The target is an AraC effector-binding domain-containing protein from Paenibacillus, and its sequence here may cover just one domain. The site spans helices, strands and loops, and the binder is a nanobody. All structures and binding effects described here come from computation rather than measurement.

Target: MSSQLIQKSFGIVGLRRSCTFKEYPVAVPAARAAFEAYKNELSGECNTELIVYAMSEEAVHPDRQERFAVGVMMMKPDRLPNGLEYIEIRDQWFAAVVYRGPIAGIGKGYSNIHEYIRARKGREDKTSFVVELYDRRFHPDAEESEMEIYVPVVMEL

Starting nanobody: QVQLVESGGGSVQAGGSLRLSCAASGNISRVNFMGWFRQGPGKEREGVASIALSDGIPYYTDSVKGRFTISQDNAKNTIYLQMNSLKPEDTAMYFCAGYYQVSVFFPAGISTIYWGRGTQVTVSS

Folding the sequences together gives this model.
């Protein structure tokens, strides 16, 4: 598994949520459950699920305010159900990896990306989002499972 | 292939207590967290409390901190929610859930969320 530099533009239709860092184990599953109820109201095919986490300038601690969204990758729809938001990522550079393996090992994917960024003396874009991308390749307990991780970076040209 | 069965719901006056139980069976190795979630009338489902099954560390939403206690009995694959000082705002259908979450510090990873059928808690004034 090796990280690479990519530039991406895409849209997300989802639920935005906030919590403190220590509440993540409760808040993320709740957001996923709430979003499932909205999926039936979306008119496009929604085969790619995303979790996105807003970057923060503040160092991690239990009471740090976290902002995240759970949703699907899709083009901006003509109408959104009340409660959903459209988030657009435009021309964003990422350090990205396809993590292969059970979801319990996802930390290896994050470690590979952070090592890649460090080795290139790169800088995270604190104004953007970390993106986790899940599609039909994802099988949470399987060794052949794949998902993608995007960590936003600042490109200095 | 994870089955979750809740019990212990009911009606109680404000200030009262209830204790919920949730027994897990089936492929329980597919979950490393279990927790309680609730949905009040006309509201979205929200988190209440969860517990990391490996070490018993509990996590709470702010609205129940200090009033509710989550615990586990690993020998029985069962979690409990002790609810004290109940308020009318706690009225909801309470659902047990099992899921896999990689880390409390990396809220990464989507797994299947296994849901129980729910148990009603009603708190009257």
């Amino acid at each position: 598994m090796s990280s690479q530099l990519i530039q991406k533009s895409f849209g997300i239709v989802g639920l935005r949520r906030s919590c403190t860092f220590k509440e993540y184990p409760v808040a993320v599953p709740a957001a996923r459950a709430a979003f499932e109820a909205y999926k039936n109201e979306l008119s496009g095919e929604c085969n790619t699920e995303l979790i996105v986490y807003a970057m923060s300038e503040e160092a991690v601690h239990p009471d740090r305010q976290e902002r995240f969204a759970v949703g699907v990758m899709m083009m901006k729809p003509d109408r959104l159900p009340n409660g959903l938001e459209y988030i657009e990522i435009r021309d964003q550079w990422f350090a990205a990896v396809v993590y292969r393996g059970p979801i319990a090992g996802i930390g290896k994917g994050y470690s590979n990306i952070h090592e890649y960024i460090r080795a290139r003396k790169g800088r995270e874009d604190k104004t953007s989002f970390v993106v986790e991308l899940y599609d039909r390749r994802f099988h949470p307990d399987a060794e052949e499972s794949e998902m993608e991780i995007y960590v936003p970076v600042v490109m200095e040209l | 292939q994870v089955q979750l069965v809740e019990s212990g719901g009911g009606s109680v006056q404000a200030g009262g207590s209830l204790r919920l139980s949730c027994a897990a069976s089936g492929n329980i190795s597919r979950v490393n967290f279990m927790g309680w979630f609730r949905q009040g009338p006309g509201k979205e489902r929200e988190g209440v409390a969860s517990i990391a099954l490996s070490d018993g560390i509990p996590y709470y939403t702010d609205s129940v901190k200090g009033r509710f206690t989550i615990s586990q009995d690993n020998a029985k694959n069962t979690i409990y929610l002790q609810m004290n000082s109940l308020k009318p705002e706690d009225t909801a259908m309470y659902f047990c859930a099992g899921y896999y979450q990689v880390s409390v510090f990396f809220p990464a990873g989507i797994s299947t969320i296994y849901w129980g059928r729910g148990t009603q808690v009603t708190v009257s004034s």

Numbering runs sequentially along each chain, without an antibody scheme. The nanobody's framework and its third complementarity-determining region (CDR3) meet a helical stretch of the target bearing Pro25, Pro29 and Arg32, and CDR3 also reaches the strand residues Tyr53, Glu132 and Tyr134. Each candidate carries substitutions in the template, the best nanobody so far, and replaces it only if predicted to bind better.

Ser111→Ala in CDR3 produces looser predicted binding than the starting template. The serine hydrogen-bonds through its backbone to target Arg32. Alanine could do likewise, but the candidate cannot be placed reliably, so the loss is unexplained.

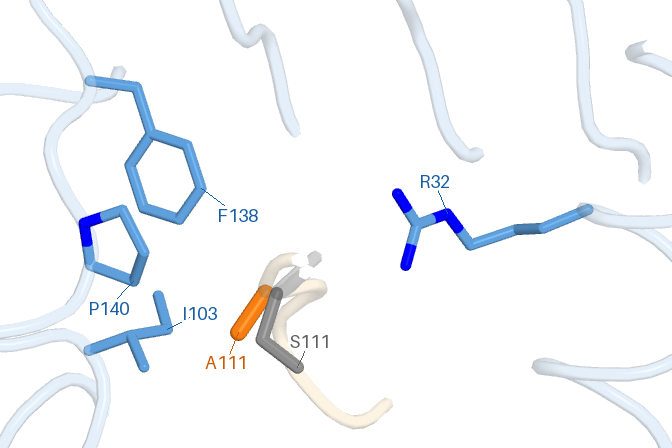
Ser111→Ala near target Arg32 and Phe138, with the old side chain gray, the new one orange and target residues blue. In every panel, a dashed line is a polar contact in that particular model; only those that persist from model to model count as bonds in the text.

Ser50→Gln with Ile110→Val is classed as reducing predicted affinity. Ser50, in CDR2, only grazes the target, whereas Ile110 rests against target Arg32, Ile51 and Tyr134. Valine may fill that space less well, but the modelled placement is uncertain and either substitution could be responsible.

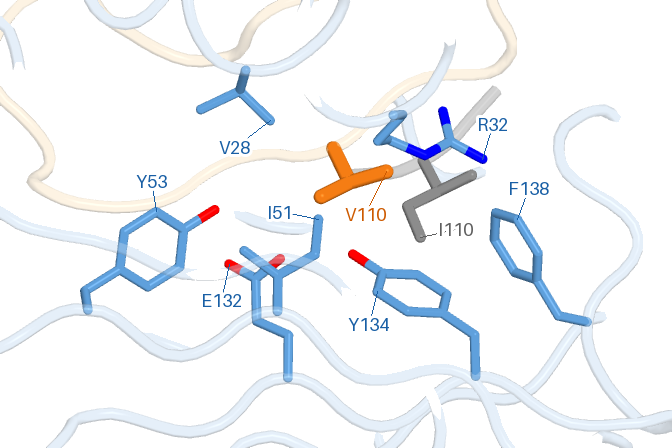
Ile110→Val among target Arg32, Ile51 and Tyr134.

The Ile110→Leu candidate, modelled with the target, is seemingly a stronger binder and becomes the template. Leucine keeps the packing on target Arg32 and Tyr134 and the backbone hydrogen bond to the latter, while exchanging Ile51 for Glu49. Binder Gln101 also settles against target Pro25. Branching farther from the backbone may suit this space better.

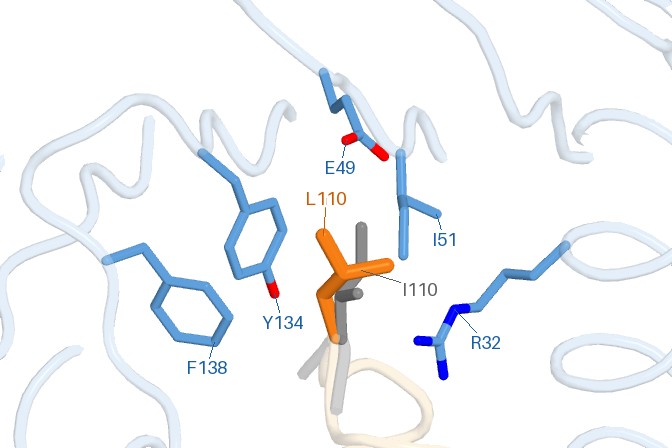
Ile110→Leu beside target Arg32, Glu49, Ile51 and Tyr134.

With Tyr100→Arg in CDR3, the nanobody is predicted to bind less tightly. Both side chains lie against target Ala104, so the contacts offer no clear cause, although a charged group may be a poorer neighbour for this nonpolar spot.

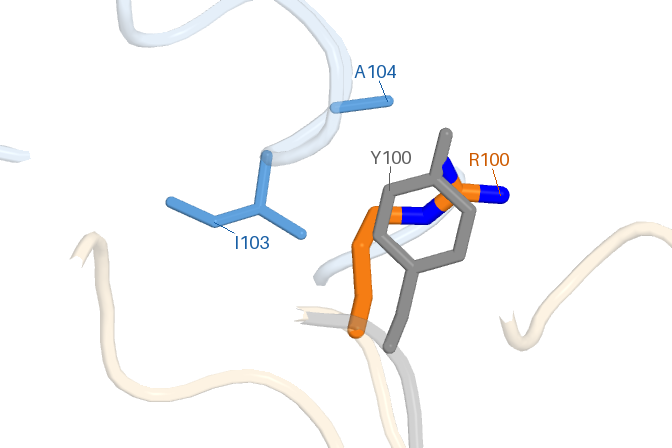
Tyr100→Arg beside target Ile103 and Ala104.

With Val104→Ile and Phe106→Gln in CDR3, the computed association deteriorates. Isoleucine retains valine's contact with target Pro25 but loses Phe21, and glutamine only skims target Gly107 and Tyr110, where the phenyl ring packs in the template. Either loss of packing could account for the result.

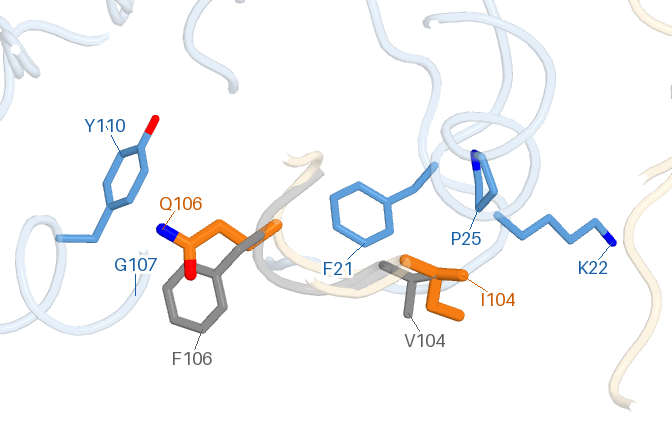
Val104→Ile and Phe106→Gln with target Phe21, Pro25, Gly107 and Tyr110.

Introduced into the template, Phe105→Gly loosens predicted binding. Neither residue makes more than glancing contact with target Phe21. Elsewhere, binder Arg45 gains target Ala33, while binder Leu110 loses target Glu49. The cost may be indirect, perhaps from added flexibility in this part of CDR3.

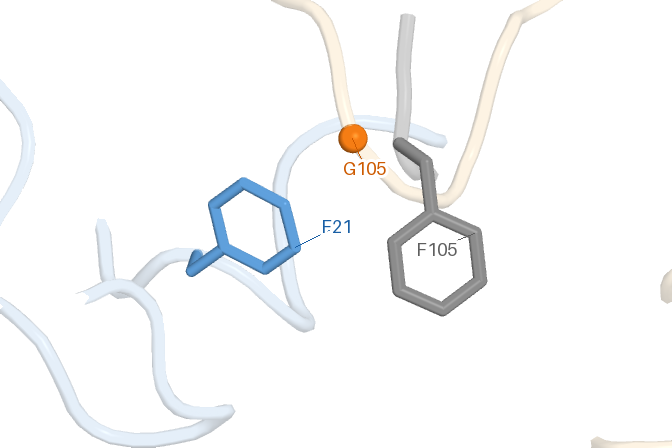
Phe105→Gly near target Phe21.

Tyr99→Phe, compared with the template, produces far looser predicted binding. This CDR3 tyrosine lies against target Pro25 and Pro29 and hydrogen-bonds to the Pro25 backbone. The candidate has no dependable pose, but since only a hydroxyl is removed, that bond is probably an important anchor.

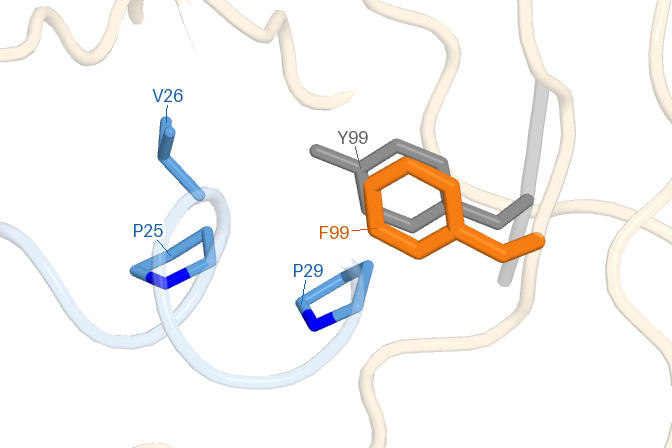
Tyr99→Phe beside target Pro25, Val26 and Pro29.

Arg30→Lys with Ala108→Gly is computed to enhance affinity, and both are carried forward. In CDR1, lysine preserves arginine's salt bridge to target Asp141. In CDR3, alanine only brushes the target, whereas glycine makes a backbone hydrogen bond to target Tyr53. Removing the methyl group may let the loop approach more closely, though neither substitution is tested alone.

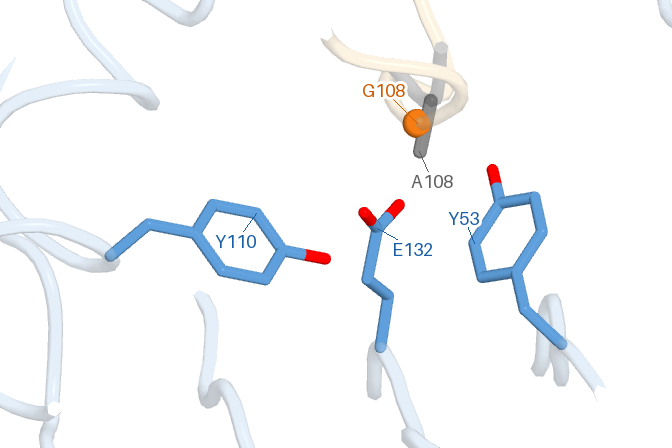
Ala108→Gly among target Tyr53, Tyr110 and Glu132.

The candidate bearing Tyr59→Lys and Gly109→Asn is modelled as a much weaker binder, with no trustworthy placement. In the template, Tyr59 of CDR2 covers target Pro25, and the Gly109 backbone hydrogen-bonds to target Glu132 and Tyr134. Lysine may sacrifice ring packing, asparagine may crowd the strands, or both.

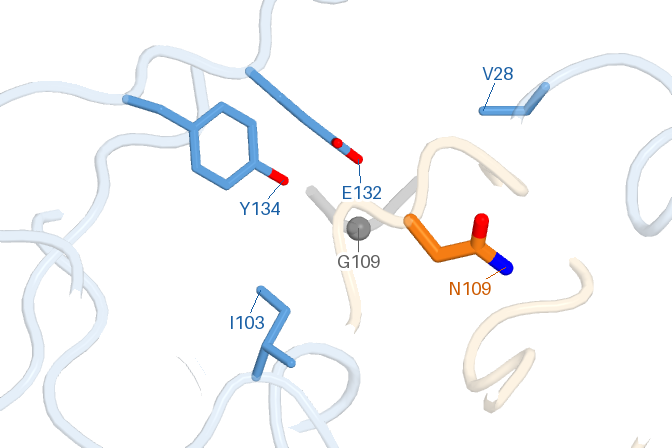
Gly109→Asn near target Glu132 and Tyr134.

With Gly109→Trp, the nanobody is expected to bind far less tightly. The same backbone bonds are at stake, and again no reliable pose emerges. This single substitution suggests that the close approach to the target's strands needs glycine's small size or conformational freedom.

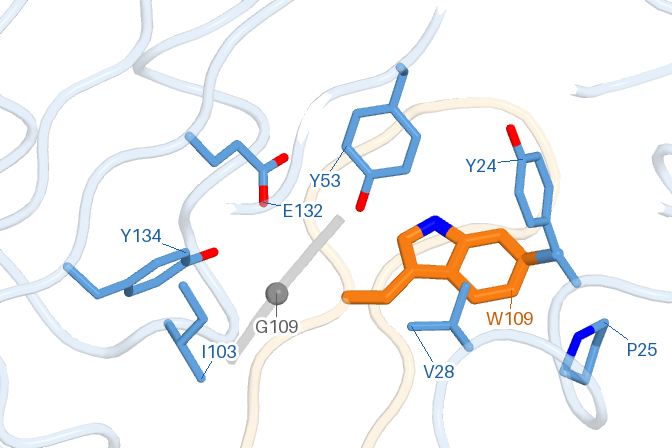
Gly109→Trp among target Val28, Tyr53, Glu132 and Tyr134.

With Gln101→Phe in CDR3, the predicted association improves, giving a new template. Glutamine packs only against target Pro25, while the ring also reaches Tyr24 and Val28, plausibly a better match for this hydrophobic patch. Other contacts shift: binder Tyr59 gains target Lys22, binder Phe105 moves from target Phe21 to target Tyr110 and Ser111, and target Tyr53 loses its packing with binder Pro107 and its bond to Gly108.

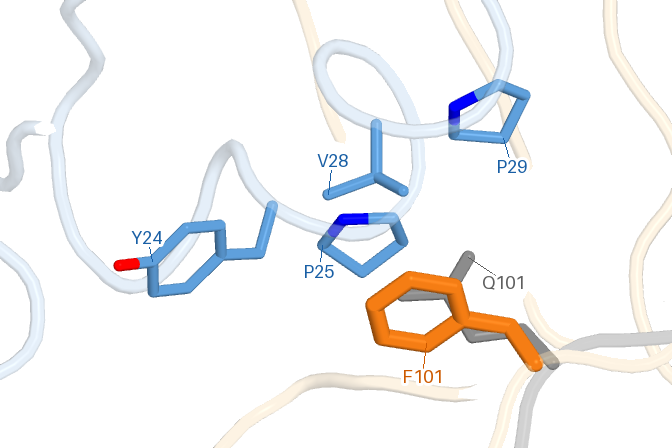
Gln101→Phe against target Tyr24, Pro25 and Val28.

Built into this template, Pro107→Thr and Ser111→Glu greatly loosen predicted binding. The proline sits against target Phe21 and Tyr24 and bonds through its backbone to Tyr53, while the serine's backbone bonds to target Arg32. Losing proline's rigidity or adding a larger, charged side chain could disturb CDR3, but the pose is uncertain and the effects cannot be separated.

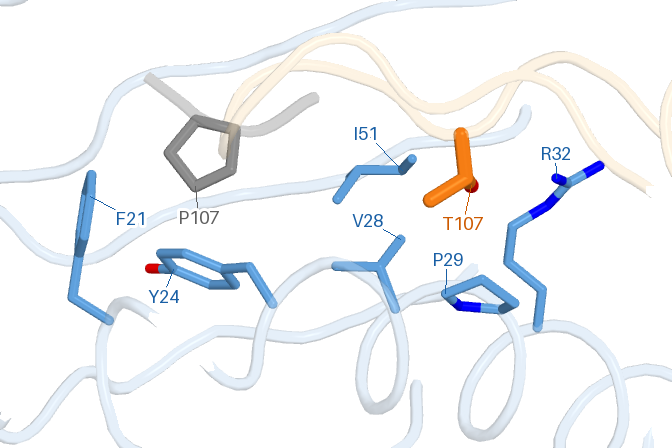
Pro107→Thr, laid onto the template's pose, near target Phe21 and Tyr24.

Ser50→Leu with Val104→Leu produces looser computed binding than the template. Leu50 turns a marginal contact into packing on target Val26, whereas Leu104 gives up valine's contact with target Gly107 and scarcely reaches Phe21. Among other shifts, binder Phe105 leaves target Tyr110 and Ser111. The new packing apparently does not compensate, though neither substitution can be singled out.

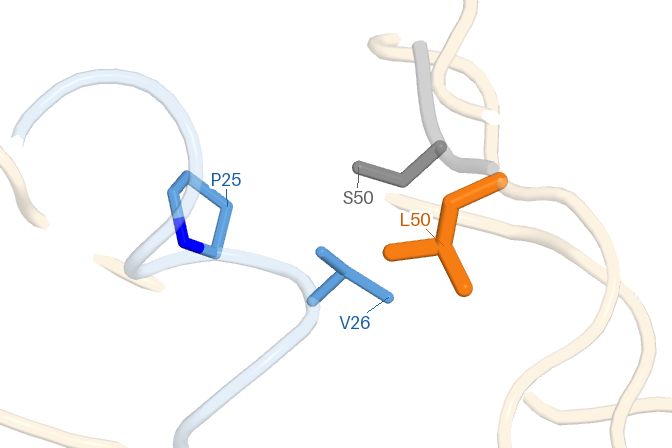
Ser50→Leu beside target Pro25 and Val26.

Phe101→Leu is classed as roughly neutral for predicted affinity, so the template keeps phenylalanine. Leucine holds target Pro25 but not Tyr24 or Val28, while the bond from binder Gly108 to target Tyr53 returns amid other rearrangements. Hydrophobic cover of Pro25 may matter more than an aromatic ring, or the changes may offset one another.

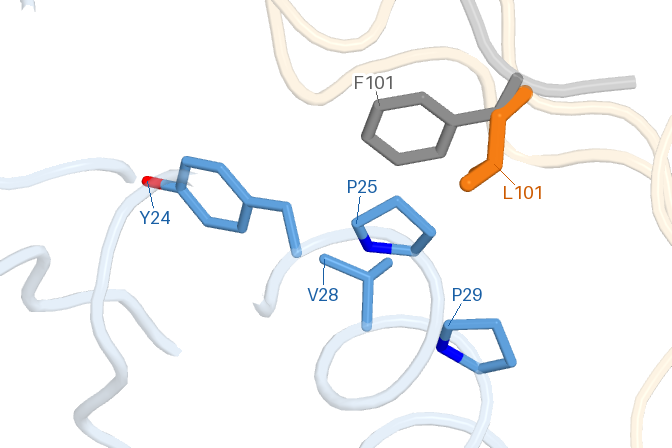
Phe101→Leu near target Tyr24, Pro25 and Val28.

The candidate combining Tyr59→Phe and Phe101→Ser is, as modelled, a far weaker binder. Phe59 keeps target Lys22 but loses Pro25, and Ser101 keeps target Pro25 but loses Tyr24 and Val28. Since leucine loses those same contacts without evident cost, serine's small size and polarity may be the trouble, although the missing hydroxyl at binder position 59 could also contribute.

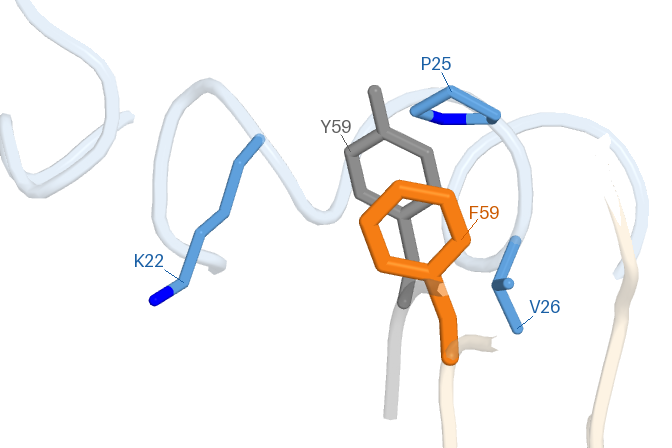
Tyr59→Phe beside target Lys22, Pro25 and Val26.

With Phe106→Arg and Ser111→Gly, the nanobody is predicted to bind more tightly, and both are retained. Arginine trades the ring's packing on target Met55, Tyr110 and Val130 for a salt bridge to Glu124, while glycine preserves the backbone bond to target Arg32. Binder Pro107 and Gly108 recover their lost contacts with target Tyr53, and binder Tyr100 gains target Ile103, though binder Arg45 and Phe105 lose some packing. Charge pairing and a freer backbone are both plausible contributors.

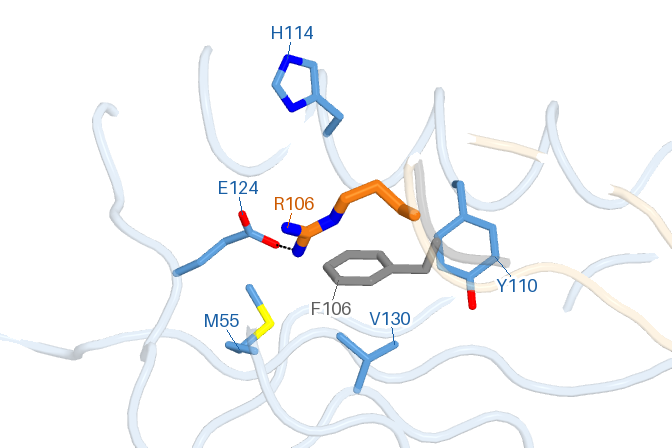
Phe106→Arg among target Met55, Tyr110, Glu124 and Val130.

This candidate is the best overall, with a confidently modelled interface and far better predicted binding than the start. It carries Arg30→Lys, Gln101→Phe, Phe106→Arg, Ala108→Gly, Ile110→Leu and Ser111→Gly.

Final nanobody: QVQLVESGGGSVQAGGSLRLSCAASGNISKVNFMGWFRQGPGKEREGVASIALSDGIPYYTDSVKGRFTISQDNAKNTIYLQMNSLKPEDTAMYFCAGYYFVSVFRPGGLGTIYWGRGTQVTVSS

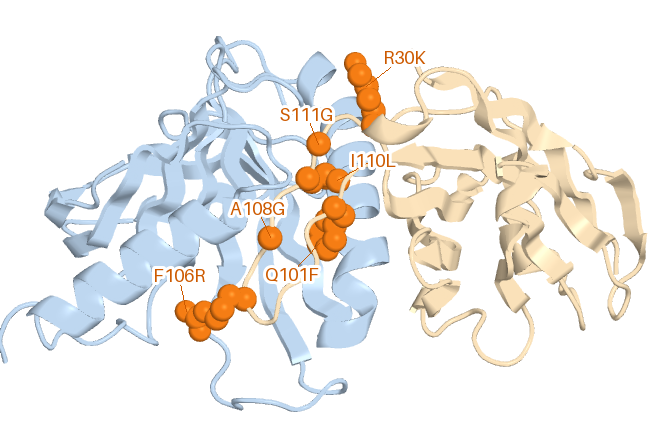
The final complex, with the target pale blue, the binder pale orange and side chains that differ from the start as orange spheres.

The predictions favor a binder that covers the target's helical patch around Pro25 and Pro29 with nonpolar surface and brings its CDR3 backbone close to target Tyr53 and Arg32. Single substitutions give the clearest preferences in the binder: tyrosine with its hydroxyl at 99, glycine at 109, leucine at 110, a sizeable hydrophobe such as phenylalanine or leucine at 101, and retention of Tyr100 and Phe105. Paired substitutions lend less specific support to Tyr59, Val104, Pro107, glycines at 108 and 111, and positive side chains at 30 and 106 facing target Asp141 and Glu124. Framework residues Phe37, Glu44 and Trp115 also form part of the modelled interface but remain untested.

The predictions most clearly disfavor removing the hydroxyl at binder position 99 or adding bulk at 109. They also count against arginine at 100, glycine at 105 and alanine at 111 and, more tentatively, against larger side chains at 50 and 104 or a small polar one at 101.